Client: Which surface does this nanobody cover on its target, a dynein light chain from Oligohymenophorea?

The target sequence is: MSHLDKVQPVIKNSDMSVEMQKEVEEVAKKAIDYCNTDKEIATFIKDDFRSRYHGTWHCIVGRNFGSFVTFERSYYIYLYVGQLAILLFKTG

The starting binder is: QLQLVESGGGLVQAGGSLRLSCTASGSADLMGWFRQGPGKEREFVAVIFWDGRTAYYVDSVKGRFTISRDNAKNTLYLQMNSLKSEDTAVYYCAARRFGSPQFDYWGKGTRVTVSS

Predicted complex (target, then binder):
Amino acid sequence: MSHLDKVQPVIKNSDMSVEMQKEVEEVAKKAIDYCNTDKEIATFIKDDFRSRYHGTWHCIVGRNFGSFVTFERSYYIYLYVGQLAILLFKTG
Amino acid sequence: QLQLVESGGGLVQAGGSLRLSCTASGSADLMGWFRQGPGKEREFVAVIFWDGRTAYYVDSVKGRFTISRDNAKNTLYLQMNSLKSEDTAVYYCAARRFGSPQFDYWGKGTRVTVSS
Repeated sequence: MSHLDKVQPVIKNSDMSVEMQKEVEEVAKKAIDYCNTDKEIATFIKDDFRSRYHGTWHCIVGRNFGSFVTFERSYYIYLYVGQLAILLFKTG
Repeated sequence: QLQLVESGGGLVQAGGSLRLSCTASGSADLMGWFRQGPGKEREFVAVIFWDGRTAYYVDSVKGRFTISRDNAKNTLYLQMNSLKSEDTAVYYCAARRFGSPQFDYWGKGTRVTVSS
């Protein structure tokens, strides 16, 4: 496992279940470990959630961005892992 | 429980090629390869999703290694080309079941030694 196992993600806003929030935290850590750019991290997280939950997923990864999105109820999360901000949500 | 058996490891000269295989006892959503070099922690090498097309690699192996899978045979492959001494490690196959966010199943590993 990666050294990121010691980094505690910080959830800023979410309407996901507690179980799904924990899954996002774990997938985000893997993405940061497996990938080298913010775009690759976002793509990995999106691909993982599409694979496990189906539907149309979107993910933005960066350090300084504003956002306003329409999302399917119960499928929105915004969190930090270290200094990386991660927005993940489903539209259908 | 899902069982994973690796094969194909061995001794190979730098610049050479080797193909690893991992046979799973059943279907898996995400499959991947990890490796542990002498005195190092286990590190990510590559993963591939169920579609057999969506794959991710650690930077040090991009362009040299190709991960693939044959879902009809429940078999995962790693084609390793242009091998370097730094690739010397025990290579582990890993898998997760559909719906799981974590790699819950691991093989016992196959040793790859790259000589000068």

Consultant: It covers a mostly helical face, where exposed aromatic side chains lie among acidic and basic ones. Every structure and binding effect here is inferred by computation, not observed. Numbering runs sequentially along each chain, without an antibody scheme. Each mutant is compared with the reference, the best design so far.

Client: What does Y56->R + G99->V + Q102->N do to the starting binder?

Consultant: It scores below the reference. Binder Y56, at the edge of CDR2, lies against target C35, T43 and F44 and hydrogen-bonds to D47 and the F44 backbone, while the two CDR3 residues only graze the target. The mutant has no reliable pose. Losing the tyrosine is a plausible cause, though no substitution is isolated.

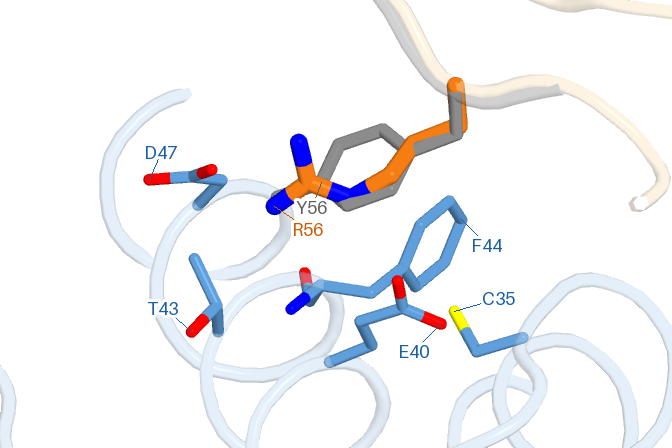
Y56->R is overlaid on the earlier pose near target C35, E40, T43, F44 and D47, with the old side chain gray, the new one orange and target residues blue. Throughout, dashed lines are the polar contacts of just the one model drawn; the text follows the consensus of the predictions, so the two can differ.

Client: And D51->I, in CDR2?

Consultant: It ranks about level, so the reference stays. The aspartate hardly reaches target R50, whereas isoleucine rests against it, apparently to no net benefit.

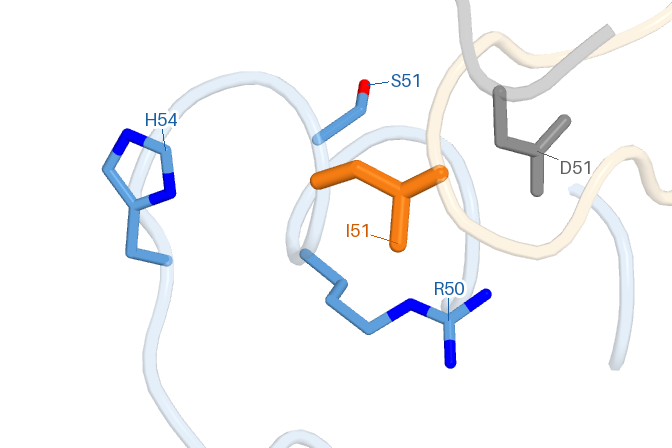
D51->I is shown with target R50, S51 and H54.

Client: How about F49->H + Y56->K + P101->E?

Consultant: That ranks lower. In the reference, binder F49 lies against target F44, D47, D48 and S51, binder Y56 supplies packing and hydrogen bonds, and binder P101 meets target E23. The mutant cannot be placed with confidence. Replacing two large rings and bringing an acid near E23 could each contribute.

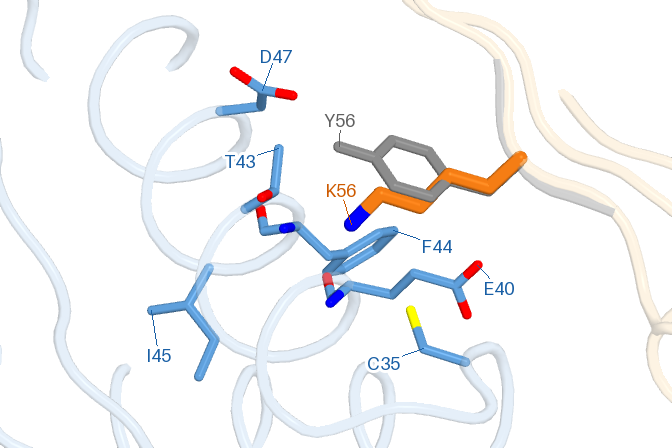
Y56->K is overlaid on the earlier pose near target C35, E40, T43, F44, I45 and D47.

Client: What happens with V47->S, just before CDR2?

Consultant: It scores far below the reference, with no dependable pose. The valine only brushes target Y34 and F44, so direct contacts hardly explain the size of the drop. It may support the binder's nearby aromatic residues in a way that small, polar serine cannot.

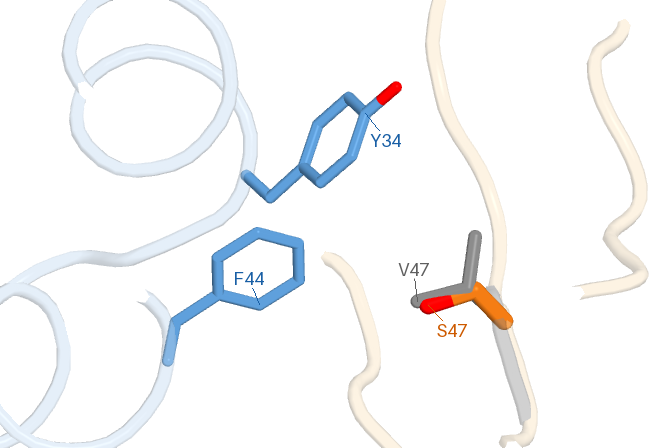
V47->S is overlaid on the earlier pose beside target Y34 and F44.

Client: And R96->F, in CDR3?

Consultant: This mutant ranks lower. The arginine forms a salt bridge with target D48 and leans on target R52 despite their like charges. Phenylalanine cannot keep that bridge, which may be the cost, but its own placement is uncertain.

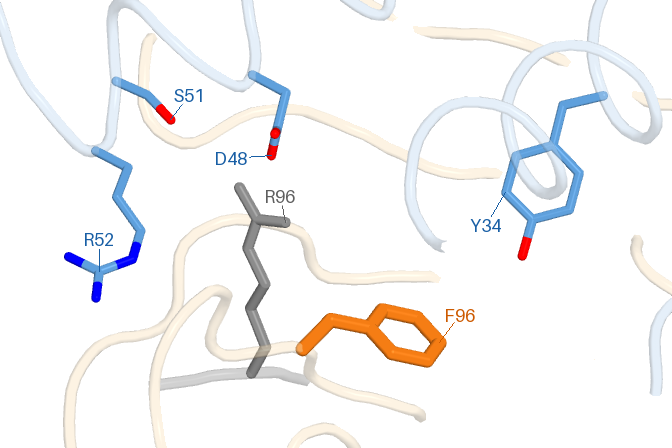
R96->F is shown with target Y34, D48, S51 and R52.

Client: What about S100->K, further along that loop?

Consultant: It scores above the reference and replaces it. Serine and lysine both just skim target R52, so the contacts leave the gain unexplained.

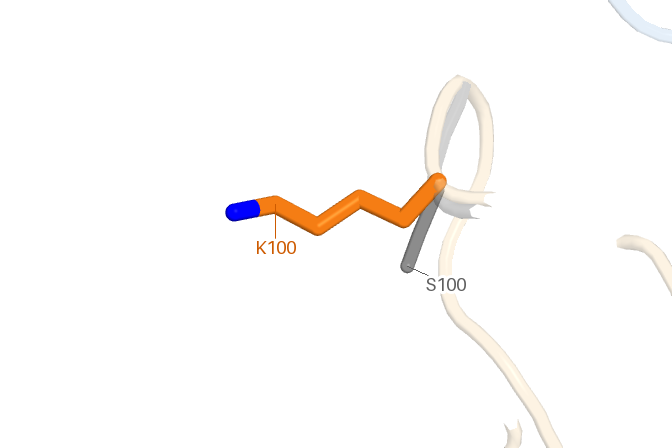
S100->K is shown with no target residue close enough to draw.

Client: How does W50->R + R96->F + K100->S fare?

Consultant: It ranks higher and becomes the reference, with serine restored at 100. Binder W50 has no stable contact, but the arginine replacing it lies against target R52. Binder position 96 gives up target D48, S51 and R52 to rest on K30, and S100 grazes target K22.

The pose shifts: binder D29 settles against target R52, and binder V47 against target Y34 and F44. Binder F49 leaves target S51, and hydrogen bonds from binder Y56 to the target T43 backbone and from binder D59 to target N36 disappear. Since R96->F alone ranks lower, its value seems to depend on the accompanying substitutions.

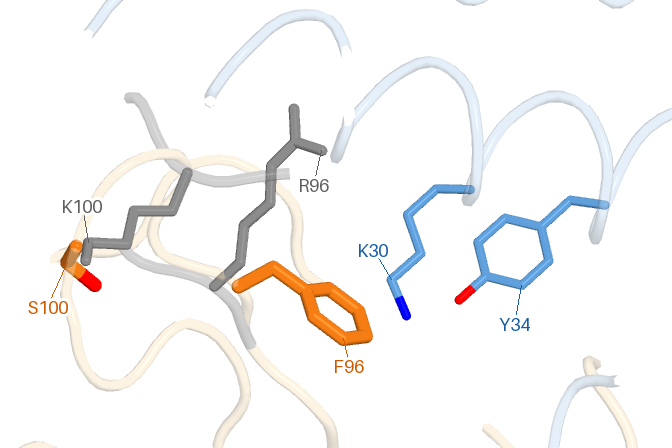
R96->F + K100->S is shown near target K30 and Y34, with the old binder overlaid on the new pose.

Client: What does Y56->L do?

Consultant: It ranks far lower. The tyrosine contacts target C35 and F44 and still hydrogen-bonds to D47 and the F44 backbone, while leucine yields no trustworthy pose. Hydrophobicity alone seems insufficient, and a need for the ring and hydroxyl would also fit the mutants carrying arginine or lysine here.

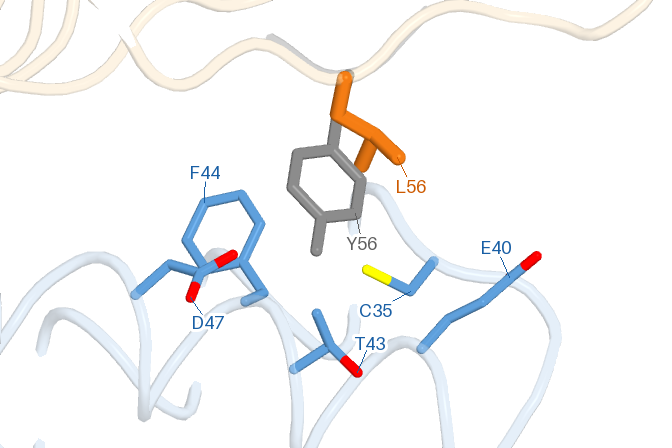
Y56->L is shown with target C35, E40, T43, F44 and D47.

Client: And T54->D, in CDR2?

Consultant: That scores far below the reference. The threonine sits against target D47, so aspartate would put two negative charges together. Repulsion is a reasonable inference, though the mutant has no settled pose to confirm it.

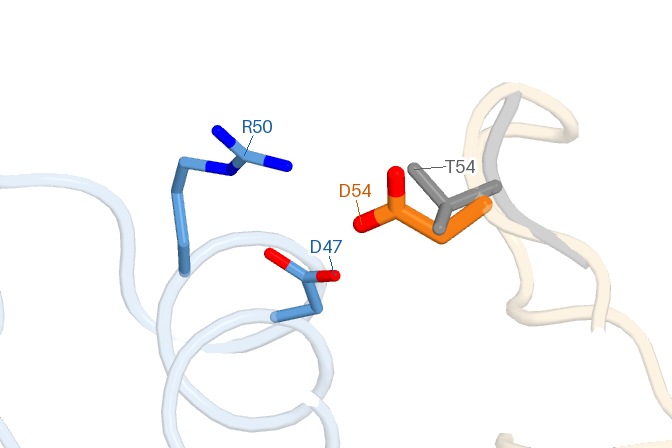
T54->D is overlaid on the earlier pose beside target D47 and R50.

Client: What of F49->L + R50->S + F103->S?

Consultant: The combination ranks far lower. In the reference, binder F49 covers target F44, D47 and D48, binder R50 meets target R52, and binder F103 meets target E26. All three side chains shrink and no reliable pose emerges, so this mutant alone cannot assign the blame.

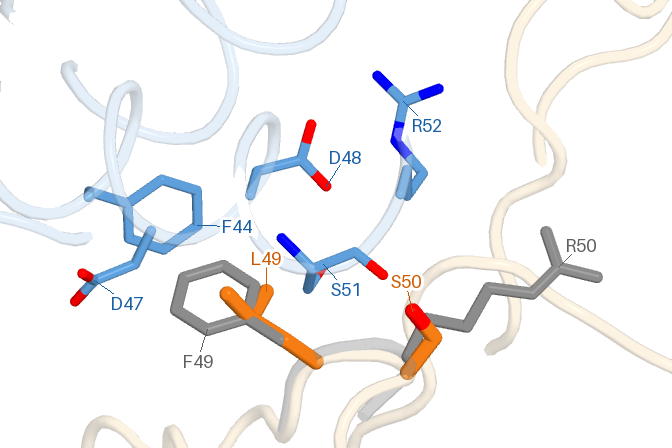
F49->L + R50->S is overlaid on the earlier pose near target F44, D47, D48, S51 and R52.

Client: And P101->E by itself?

Consultant: It scores far below the reference. Neither residue holds a steady target contact, yet the pose moves, separating binder R50 from target R52 and binder Y56 from target C35. Proline's rigidity may shape CDR3, or the added charge may be unwelcome near the target's acids.

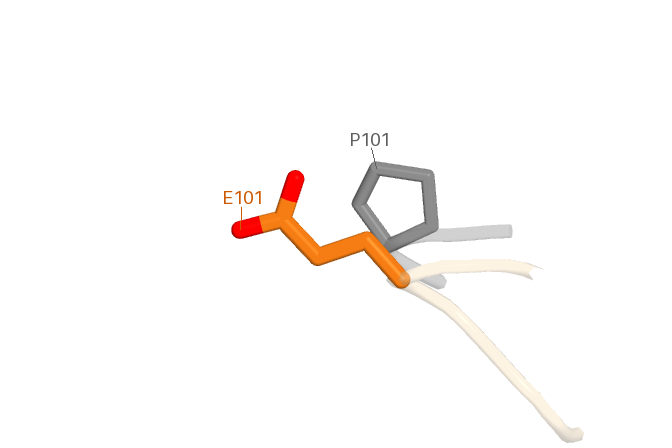
P101->E is shown with the old binder overlaid on the new pose and no target residue close enough to draw.

Client: How does F96->D compare?

Consultant: It ranks far lower and cannot be confidently positioned. The phenylalanine rests on target K30. An acid might seem a natural partner for lysine, but lysine also has a long hydrocarbon stem, which is probably what the ring uses.

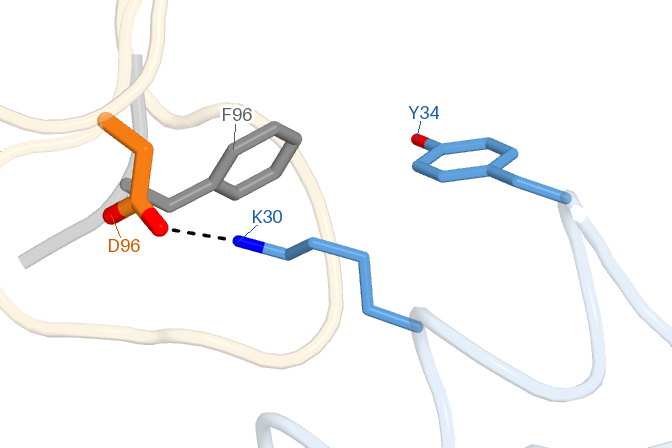
F96->D is shown with target K30 and Y34.

Client: What about F103->S by itself?

Consultant: This one scores above the reference and is carried forward. The ring lies against target E26, which serine scarcely reaches, but neighbouring binder D104 gains a salt bridge with target K30. The smaller residue may let the end of CDR3 settle into that pairing. It also suggests that the earlier triple mutant suffers from its substitutions at 49 or 50.

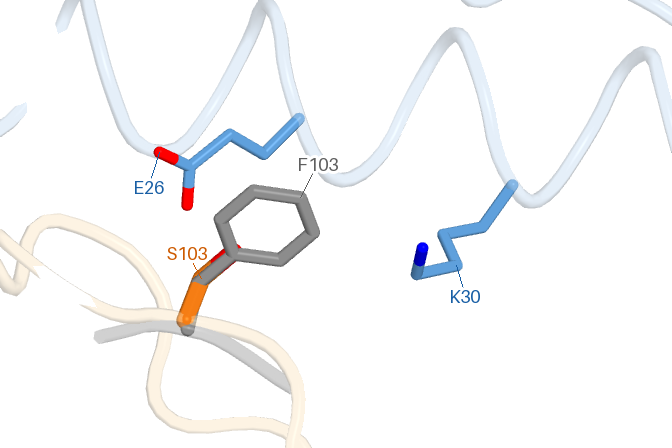
F103->S is shown with target E26 and K30.

Client: And G99->N?

Consultant: It ranks lower. The glycine backbone hydrogen-bonds to target E26. Asparagine instead touches target E19, and binder Y56 loses its hydrogen bond to target D47. Glycine probably permits a close approach that a side chain disturbs.

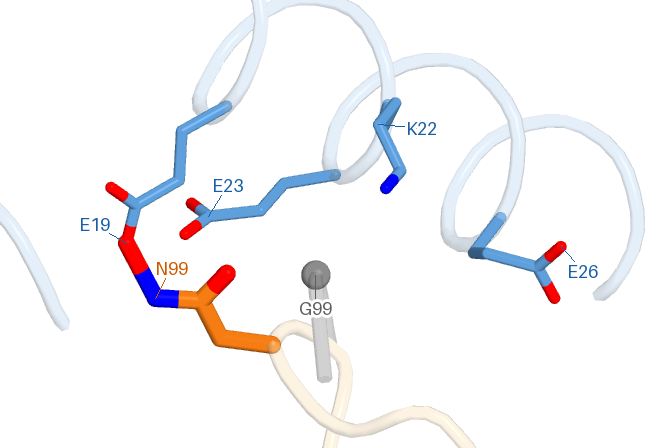
G99->N is shown with target E19, K22, E23 and E26.

Client: What happens next door, with F98->T?

Consultant: The mutant scores far below the reference. The phenylalanine spans target E23, E26, V27, K30 and R52. Threonine keeps the E23 contact and hydrogen-bonds to R52, which also gains a salt bridge with binder D29. Those polar additions apparently cannot replace the ring's broad coverage.

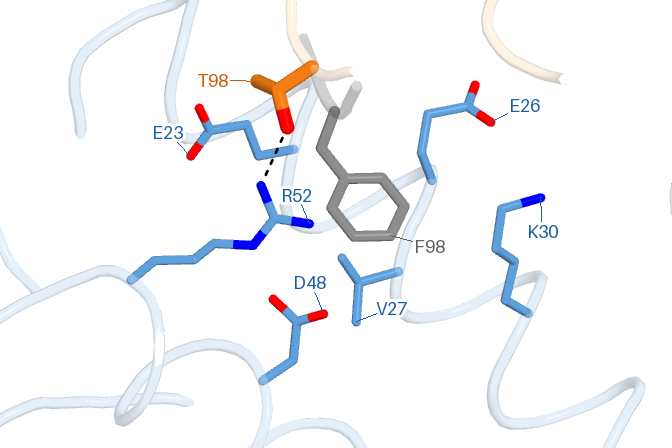
F98->T is shown with target E23, E26, V27, K30, D48 and R52.

Client: How about D51->K?

Consultant: It ranks far lower, without a dependable pose. In this reference, binder D51 forms a salt bridge with target R50 and touches target S51, so lysine would face a like charge. Isoleucine's neutral result fits, since it is uncharged and comes in a design that lacks the bridge.

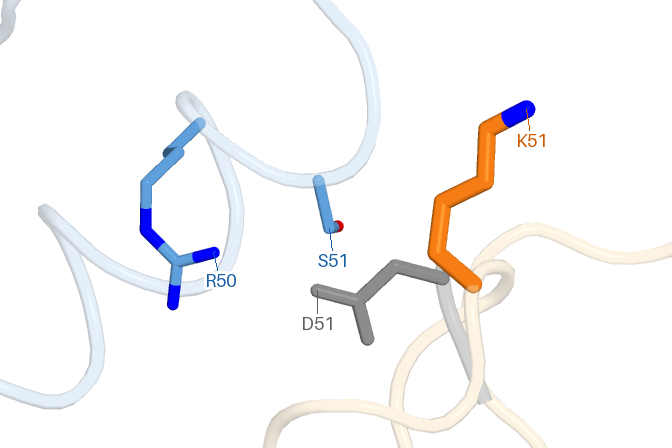
D51->K is overlaid on the earlier pose beside target R50 and S51.

Client: And F96->L?

Consultant: It scores below the reference. The ring's contact with target K30 gives way to a glancing one with target E26. Binder F98 also loses K30, binder G99 its hydrogen bond to E26, and binder D51 its bridge to target R50. In this pose, the flat ring seems to organize the interface better than a branched side chain does.

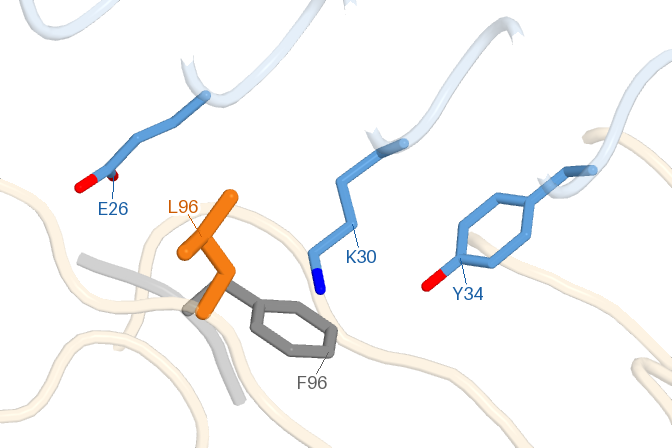
F96->L is shown with target E26, K30 and Y34.

Client: What does F98->R do?

Consultant: It ranks far lower, and its placement is unresolved. Arginine could in principle pair with target E23 or E26, but the patch under the ring also includes hydrophobic V27 and positive K30 and R52. As with threonine, the likely loss is broad nonpolar packing.

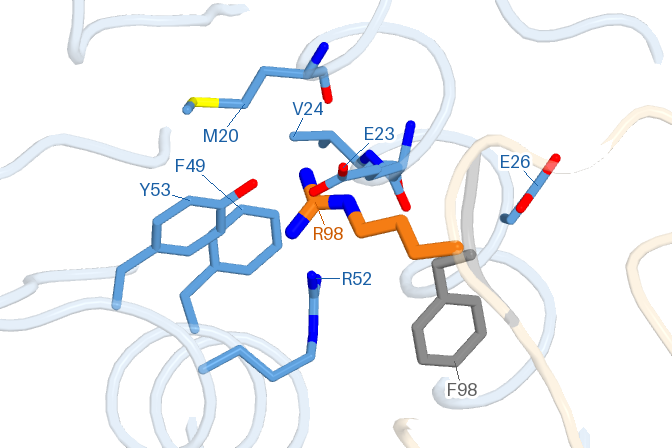
F98->R is overlaid on the earlier pose near target M20, E23, V24, E26, F49, R52 and Y53.

Client: Which design is best overall?

Consultant: The one carrying W50->R + R96->F + F103->S. It ranks far higher than the start, and its interface is predicted with confidence.

Its sequence is: QLQLVESGGGLVQAGGSLRLSCTASGSADLMGWFRQGPGKEREFVAVIFRDGRTAYYVDSVKGRFTISRDNAKNTLYLQMNSLKSEDTAVYYCAAFRFGSPQSDYWGKGTRVTVSS

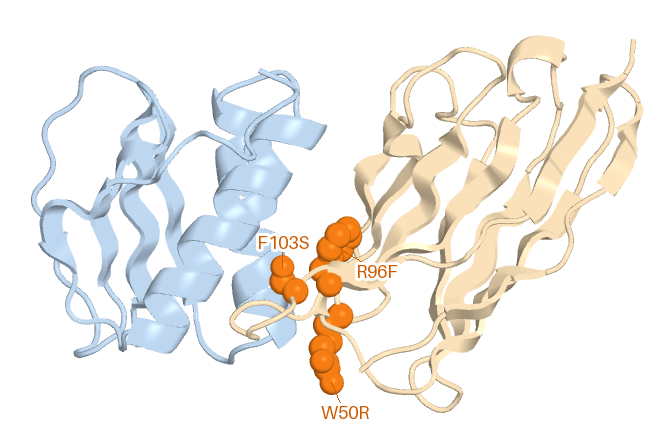
The whole final complex shows the target in pale blue, the binder in pale orange and the side chains that differ from the start as orange spheres.

Client: So what does this target want from a binder?

Consultant: The predictions favor aromatic packing in two areas. In one, binder F34, F44 and V47 gather around target Y34, while binder V47, F49 and Y56 cover target F44, with the tyrosine adding hydrogen bonds. In the other, binder F98 spreads from target E23 to R52, and binder F96 rests on target K30, a choice favored only in designs that also have arginine at binder 50.

Around these, they favor that arginine against target R52, acids at binder 51 and 104 to pair with target R50 and K30, and a CDR3 with glycine at 99, proline at 101 and a small serine at 103. They disfavor replacing the rings at binder 56, 96 or 98, putting serine at 47, adding an acid at 54 or 101, and reversing the charge at 51.